A phenylalanine ring stands out on the strands of this site, where the other side chains are aliphatic or polar. It belongs to the target, an autotransporter outer membrane beta-barrel domain-containing protein from Enterobacterales, and the sequence shown may be just one domain.

Target: GTNEFGTLVATNSVLNNGTIIAANGTVTDPVQTTTFNNVGTFTHAGVLTMANGRAGDITVINGDYVGKDGSLWLDTVLDDDSATTDKLVINGNTSGNTRVRGDNLGGTGAQTLNGIELIQVNGLSDGEFVKSGRIVAGAYDYSLVRGVGSNTTNWYLTSGLSPLDP

Starting 63-residue minibinder: KIEIIDPDGNSLIIKPDGSPDPEESSMPPKDEKTDDDAYYEITDDDTLILYDSDDKELFSAEQ

Predicted starting complex, target first:
């Protein structure tokens, strides 16, 4: 199947206080999808990282997500809305707080319109995802914000011009 | 596969079926650990639990 490289089966709960490396391999390996399947609740107090020098990795949580001030580390080639990025997909409800570290993999930056989707939430989106540090490429500074319209459950990097001279 | 690490770089590799991979992991099972080891156990209820060398829980996945 498509997710045989990173599937974890849990039917009640996952609790993370450590560091989960969800996208193993090298920068030249194909992008990976890692799936936490059949999870009742994924409680996150540690680090979940796809940051490996390769953008385009996906982690899928098939269950509810509870942020307990854990961190999410993602690689993005920072650009306009079409940027290649690691992504977290939560097929359940979110609550609590999660810190997000975004690393730029050599993107030059551009103005976004709707933003670069980092986190897709397919249930109730009561959880907050908060940027930890600046996310900058070229003349552009990126903020992490909810989407608009039908995308208000999801989270996006949106760009503005940096106050520093590029 | 999924890798769980502690702050000291000890690791457990978890296979796609949810079971640990002891040949690729540095964490021993509980009955083989020394006092300095991070380690794991699988309980009677099929819960995988990882511990650091101070016996503090790093990760659990409950079936």
């Amino acid at each position: 199947g498509t997710n045989e490289f990173g599937t974890l089966v849990a039917t009640n709960s996952v609790l993370n206080n450590g560091t989960i490396i969800a996208a193993n391999g090298t920068v030249t390996d194909p992008v990976q999808t890692t799936t936490f399947n059949n999870v009742g609740t994924f409680t996150h107090a540690g680090v979940l990282t796809m940051a490996n020098g390769r953008a385009g990795d996906i982690t899928v949580i098939n269950g509810d997500y509870v942020g307990k001030d854990g961190s999410l580390w993602l690689d993005t080639v920072l650009d306009d809305d079409s940027a290649t990025t690691d992504k977290l997909v939560i097929n359940g409800n979110t609550s609590g707080n999660t810190r997000v570290r975004g690393d730029n993999l050599g993107g030059t930056g551009a103005q976004t319109l709707n933003g670069i989707e980092l986190i897709q939430v397919n249930g109730l989106s009561d959880g907050e995802f908060v940027k930890s540090g600046r996310i900058v490429a070229g003349a552009y500074d990126y903020s992490l914000v909810r989407g608009v319209g039908s995308n208000t459950t999801n989270w996006y990097l949106t760009s503005g011009l940096s106050p520093l001279d590029p | 596969k999924i890798e769980i690490i502690d702050p000291d770089g000890n690791s457990l590799i978890i296979k796609p079926d949810g079971s640990p991979d002891p040949e690729e992991s540095s964490m021993p099972p509980k009955d083989e650990k020394t006092d300095d080891d991070a380690y794991y156990e699988i309980t009677d209820d099929d819960t995988l639990i990882l511990y650091d060398s101070d016996d503090k829980e790093l990760f659990s996945a409950e079936q």

All structures and outcomes here are model predictions, and none has been measured in an experiment.

The binder's first strand forms backbone hydrogen bonds with target T19 and I21, and its fifth strand does so along target N12 to G18. Binder I2 rests against target G6, L8, T34 and the phenylalanine, F36. Each candidate makes substitutions in the current lead, which at first is the starting design.

Binder I5, in the first strand, bonds to the backbone of target T19 and lies against T19 and I21. Does I5->S give the target a stronger partner than the current lead?

Result: No, a weaker one is predicted. Serine keeps the backbone bond but loses the packing, and binder Q63 loses its bond to target T11. A small polar side chain probably covers this partly nonpolar patch poorly.

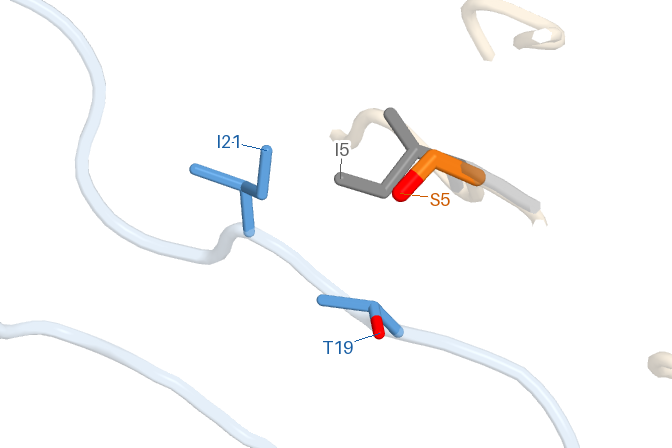
I5->S beside target T19 and I21, with the old side chain gray, the new one orange and target residues blue. Here and below, any dashes link polar atoms that lie close in one sampled model; only those that persist from model to model count as bonds in the text.

Binder P16, in a loop, grazes target T7, L8 and V9. The terminal Q63 hydrogen-bonds to the backbone of target V9 and, through its own backbone, to T11 and N12. With P16->D and Q63->K, does predicted binding drop?

Result: Yes, it drops. D16 only skims target G6 and T7, and K63 keeps the backbone bonds but loses the link to V9. That link may matter, though the two substitutions cannot be separated here.

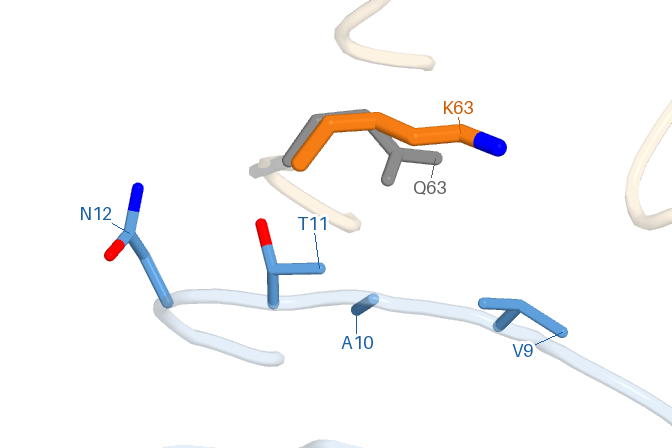
Q63->K near target V9, A10, T11 and N12.

Binder E62, in the fifth strand, pairs with the backbone of target N12 and S13, leans on N12 and bonds to S13 through its side chain. How does E62->K fare against the current lead?

Result: It fares far worse in the prediction. Lysine makes only glancing contact, and binder Q63 loses its bond to target N12. Unlike glutamate, lysine cannot accept a side-chain hydrogen bond, which may be why this end of the strand loosens.

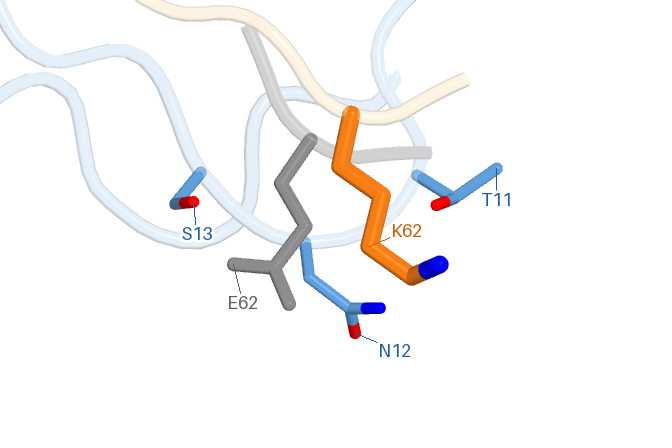
E62->K near target T11, N12 and S13.

Binder S60, also in the fifth strand, shares backbone hydrogen bonding with target L15. How would S60->M change engagement with the target?

Result: It weakens predicted engagement. Methionine keeps the pairing and adds packing against L15, while binder I2 gains contact with target T7 and binder Q63 loses its bond to T11. The contacts do not readily explain the decline, but extra nonpolar contact is evidently no guarantee of improvement.

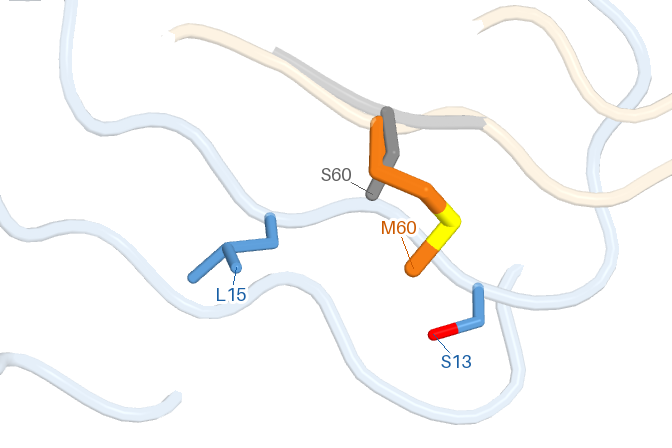
S60->M beside target S13 and L15.

Binder L58 pairs with the backbone of target N17 and G18, while E62 holds target N12 and S13 farther along the strand. What is the net effect of L58->M with E62->Q?

Result: A large net loss in predicted binding, with no reliable placement of the binder. Even these fairly conservative substitutions may disturb the strand pairing, though either could be responsible.

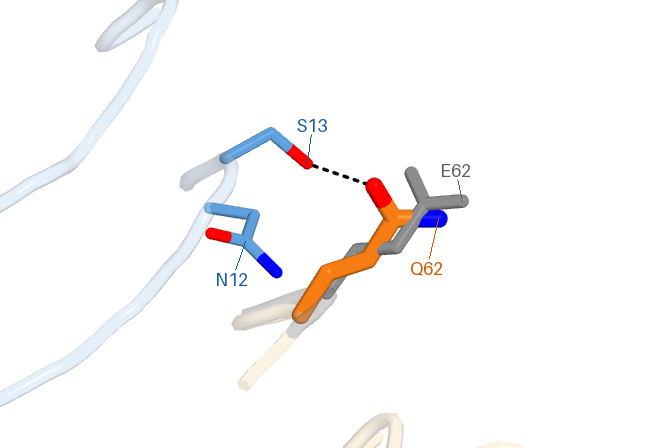
E62->Q near target N12 and S13.

In the first strand, binder E3 pairs with and lies against target I21, and I5 covers target T19 and I21. Do E3->H and I5->V together make a stronger partner?

Result: No, the prediction is for an equivalent one, so the current lead stays. Both new residues keep the old contacts, which probably explains the tie. Elsewhere, binder K1 gains a bond to target N24, while binder I2 loses target L8 and binder Q63 loses target T11.

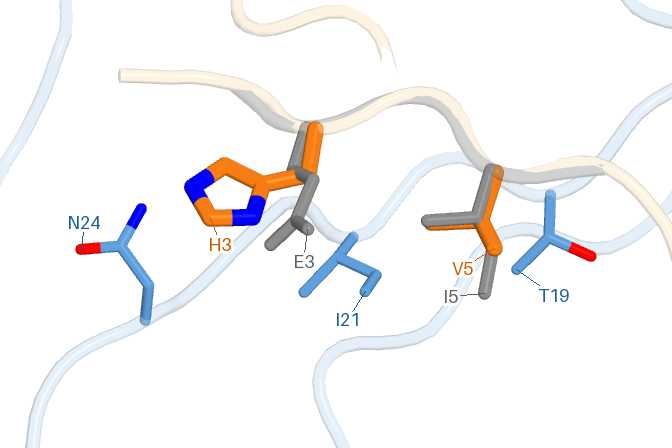
E3->H and I5->V with target T19, I21 and N24.

The binder's G18 sits in a loop that brushes target T7 and L8. Judge G18->N: does predicted binding fall?

Result: Yes, it falls. The binder shifts position, and the asparagine brushes target V9 and A10 instead. The loop may need glycine's small size or backbone freedom.

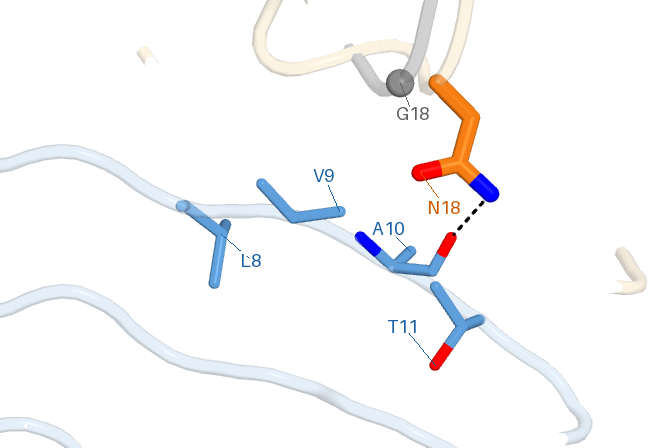
G18->N near target L8, V9, A10 and T11.

Binder I14, in the second strand, contacts target L8. Binder F59, in the fifth, nestles against target V14, N16 and I20, and Q63 bonds to target V9, T11 and N12. How does a candidate with I14->V, F59->W and Q63->M compare with the current lead?

Result: It is predicted to fare far worse, and its docking is uncertain. Tryptophan may be too bulky for the phenylalanine's space, but shortening I14 or removing the Q63 amide could also contribute.

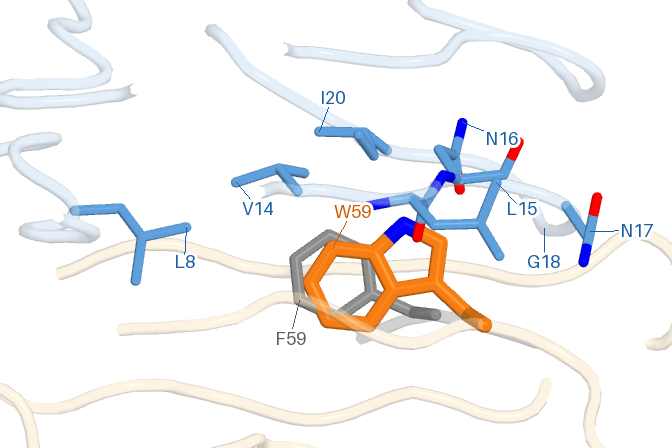
F59->W laid onto the earlier design's pose, among target L8, V14 to G18, and I20.

Binder L58 pairs with target N17 and G18, and its neighbor F59 covers target V14, N16 and I20. What would L58->A with F59->L do to engagement?

Result: Predicted engagement weakens sharply, and no dependable bound arrangement emerges. Both side chains stay nonpolar but shrink, so lost packing, against the target or within the binder, is a plausible cause.

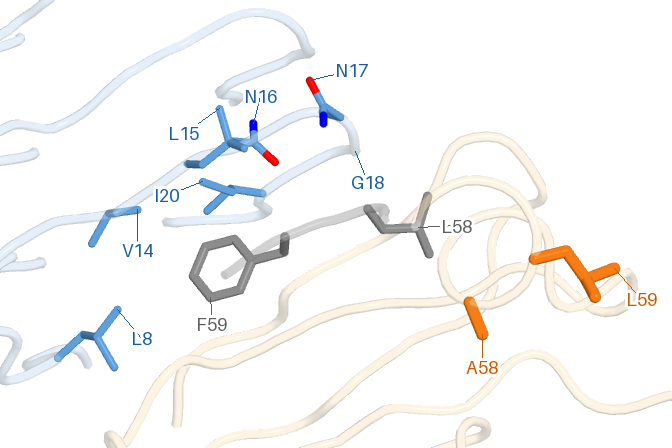
F59->L and L58->A laid onto the earlier design's pose, among target L8, V14 to G18, and I20.

Binder K1 makes a backbone bond with target F5, and E3 pairs with and rests on target I21. What is the net effect of K1->R with E3->P?

Result: A net gain in predicted binding, and this candidate becomes the current lead. The backbone of R1 bonds to target N24 instead of F5. P3 keeps its hold on I21 and also touches N24, although binder I5 loses contact with I21. Proline may stiffen the strand while still offering its carbonyl for pairing, but the credit cannot be divided between the substitutions.

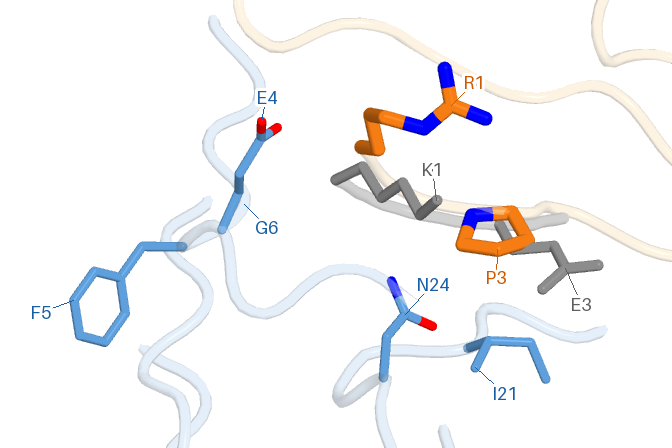
E3->P and K1->R with target E4, F5, G6, I21 and N24.

In this lead, binder E62 still pairs with target N12 and S13 and bonds to S13 through its side chain. Does E62->L give the target a stronger partner?

Result: No, the model predicts a weaker one. Leucine keeps only the backbone bond with S13, and binder I2 loses contact with target G6. Like lysine, leucine has no side-chain acceptor, which supports the idea that this polar spot wants one.

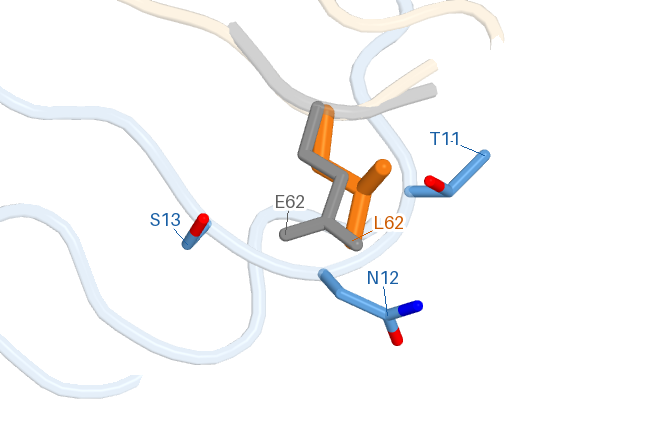
E62->L near target T11, N12 and S13.

Two binder loop residues meet the target: K15 grazes T7, and the backbone of E57 bonds to N17. Binder F59 lies against target V14, N16 and I20. With K15->Y, E57->R and F59->Q, does predicted binding decline?

Result: Yes, steeply, and the binder cannot be placed with confidence. A polar amide seems ill suited to the target's valine and isoleucine, though the loop substitutions may share the blame.

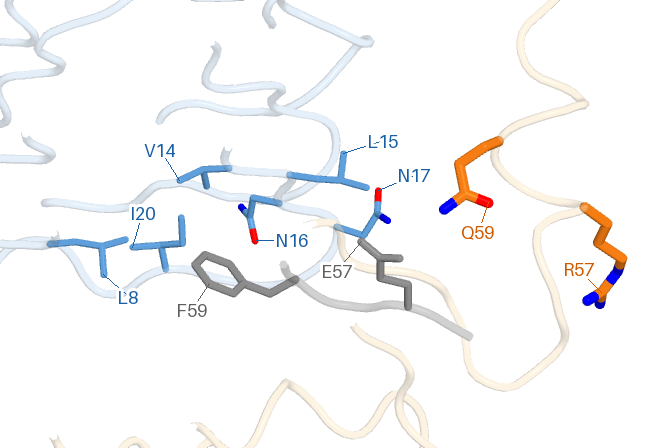
F59->Q and E57->R laid onto the earlier design's pose, among target L8, V14 to N17, and I20.

Along the binder's fifth strand, L58 pairs with target N17 and G18, A61 skims S13 and V14, and E62 holds N12 and S13. How does the combination L58->I, A61->R and E62->K fare?

Result: Far worse by prediction, with no trustworthy docking. E62->K alone was very costly in the starting design and may be sufficient here, so little can be concluded about the other two.

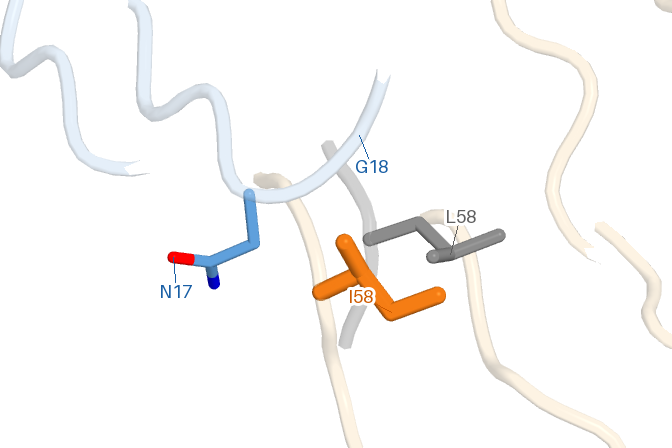
L58->I laid onto the earlier design's pose, beside target N17 and G18.

Binder I5 now pairs with and rests on target T19, without packing against I21. How would I5->V alone change engagement?

Result: It strengthens predicted engagement and is carried forward. Valine contacts both T19 and I21. Binder R1 gains a backbone bond to target N3, and binder I2 and I14 meet target F5, though I2 leaves G6. Unlike serine, valine stays branched and nonpolar, and its shorter reach may let the strand settle better. Its earlier tie alongside E3->H suggests that the benefit depends on its neighbors.

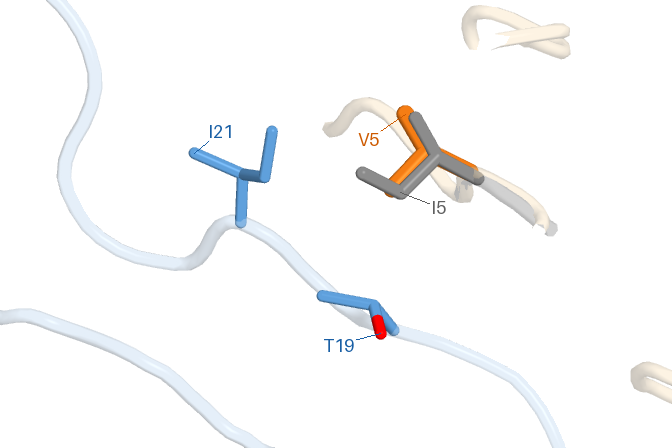
I5->V beside target T19 and I21.

Binder R1 bonds through its backbone to target N3, I4 contacts target I20, and the loop residue E24 has no lasting target contact. What is the net effect of R1->G, I4->V and E24->K?

Result: A predicted net gain, and all three enter the current lead. G1 and V4 touch the target only lightly, K24 stays clear of it, and binder A61 loses contact with target F5. These thinner contacts do not explain the improvement, and no single substitution can be credited.

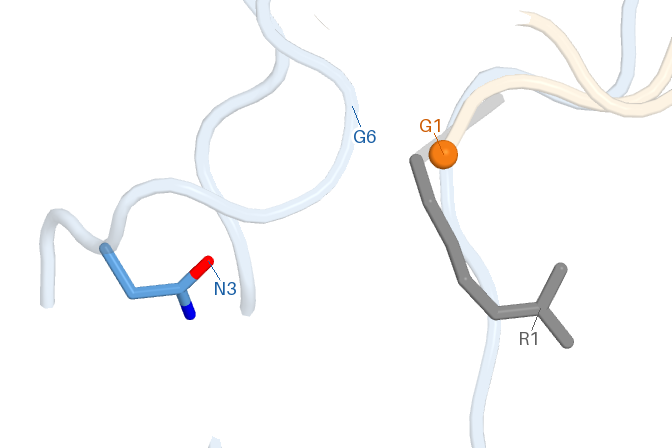
R1->G near target N3 and G6.

Binder P3 pairs with and lies against target I21, while the backbones of binder E57 and S60 bond to target N17 and L15, respectively. Do P3->W, E57->N and S60->V make a stronger partner?

Result: No, a much weaker one is predicted. The backbone bonds survive, and packing grows: W3 meets target N24, V60 meets target L15, and binder I2 meets target L8. The contacts leave the loss unexplained, although S60->M also added packing against L15 and did poorly.

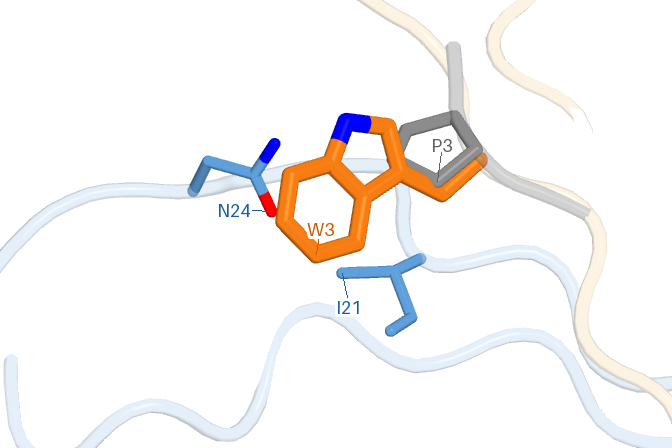
P3->W beside target I21 and N24.

Binder I13, in the second strand, makes no persistent target contact, and P16 now has a backbone bond with target V9. Judge I13->V with P16->D: does predicted binding drop?

Result: No, it holds steady, and the current lead is kept. V13 stays off the interface, while D16 gives up the bond with V9 and rests against target G6, perhaps a roughly even exchange.

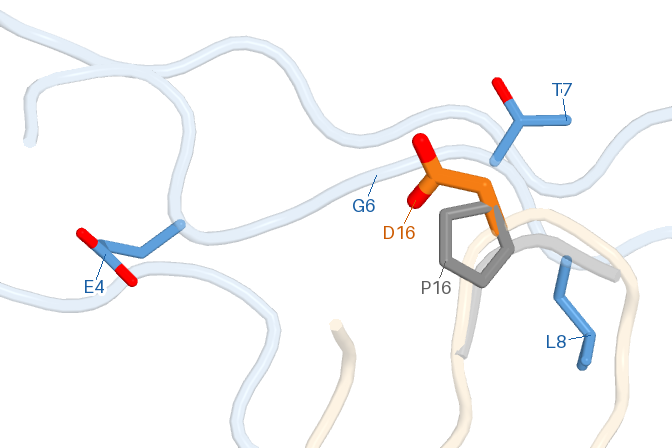
P16->D near target E4, G6, T7 and L8.

Binder F59 still sits against target V14, N16 and I20. How does F59->G compare with the current lead?

Result: It fares far worse in the model, which finds no convincing bound position. This substitution stands alone, so the loss traces to position 59. Glycine removes the ring and favors a strand less. Since candidates carrying tryptophan, leucine or glutamine here also did badly, albeit with other changes, phenylalanine's particular size and shape probably matter.

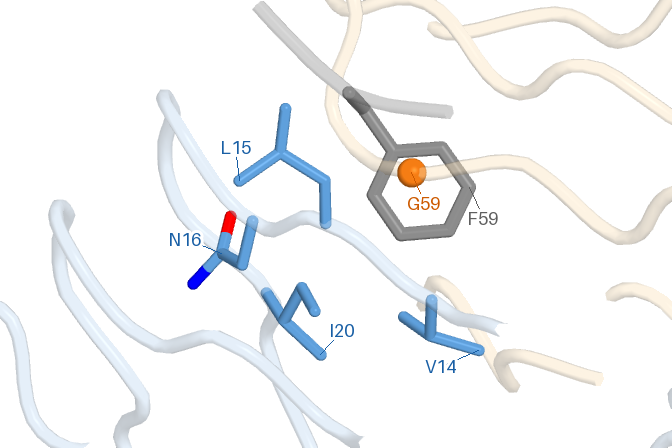
F59->G among target V14, L15, N16 and I20.

Binder P16 links its loop to the backbone of target V9. How would P16->D by itself change engagement?

Result: Predicted engagement is about unchanged, and the substitution is not kept. Aspartate bonds to the backbone of target T7 instead, and binder E62 gains a backbone bond with target T11. The loop appears to tolerate either residue, which points to Q63->K as the likelier cause of the earlier paired loss, though that was in a different lead.

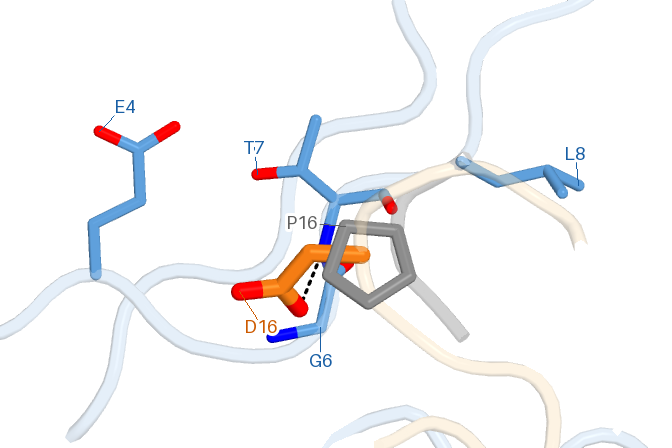
P16->D on its own, with target E4, G6, T7 and L8.

The best design overall carries K1->G, E3->P, I4->V, I5->V and E24->K relative to the start. It is predicted to bind far better, with a confidently modelled interface.

Final design: GIPVVDPDGNSLIIKPDGSPDPEKSSMPPKDEKTDDDAYYEITDDDTLILYDSDDKELFSAEQ

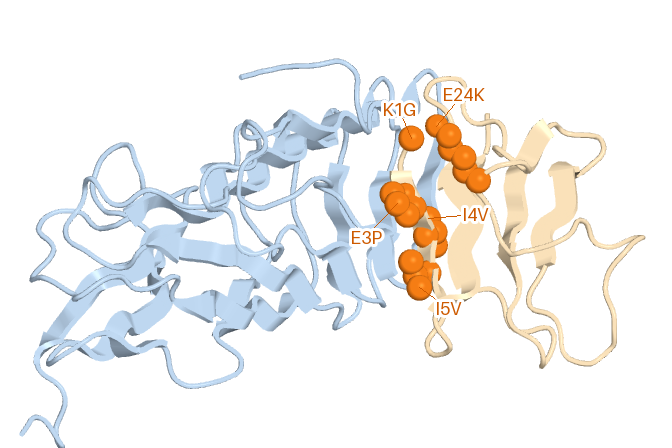
The whole final complex, with the target pale blue, the binder pale orange and side chains that differ from the start as orange spheres.

The predictions favor a binder that pairs backbone to backbone with two stretches of this target: binder positions 3 and 5 with target I21 and T19, and positions 57 to 62 along target N12 to G18. They favor phenylalanine at 59, against target V14, N16 and I20, and glutamate at 62, where it can accept a hydrogen bond from target S13. Position 5 suits a compact, branched, nonpolar side chain, with valine doing best when proline occupies position 3. Isoleucine at 2 covers target G6, T34 and F36, though it was never varied, and leucine at 58 was replaced only in combinations, all of them poor.

The predictions also favor keeping serine at binder position 60 and glycine at 18, while 16 takes proline or aspartate. They count against a small polar residue at 5, lysine or leucine at 62, removing the ring at 59, and adding nonpolar bulk at 60 merely to gain contact.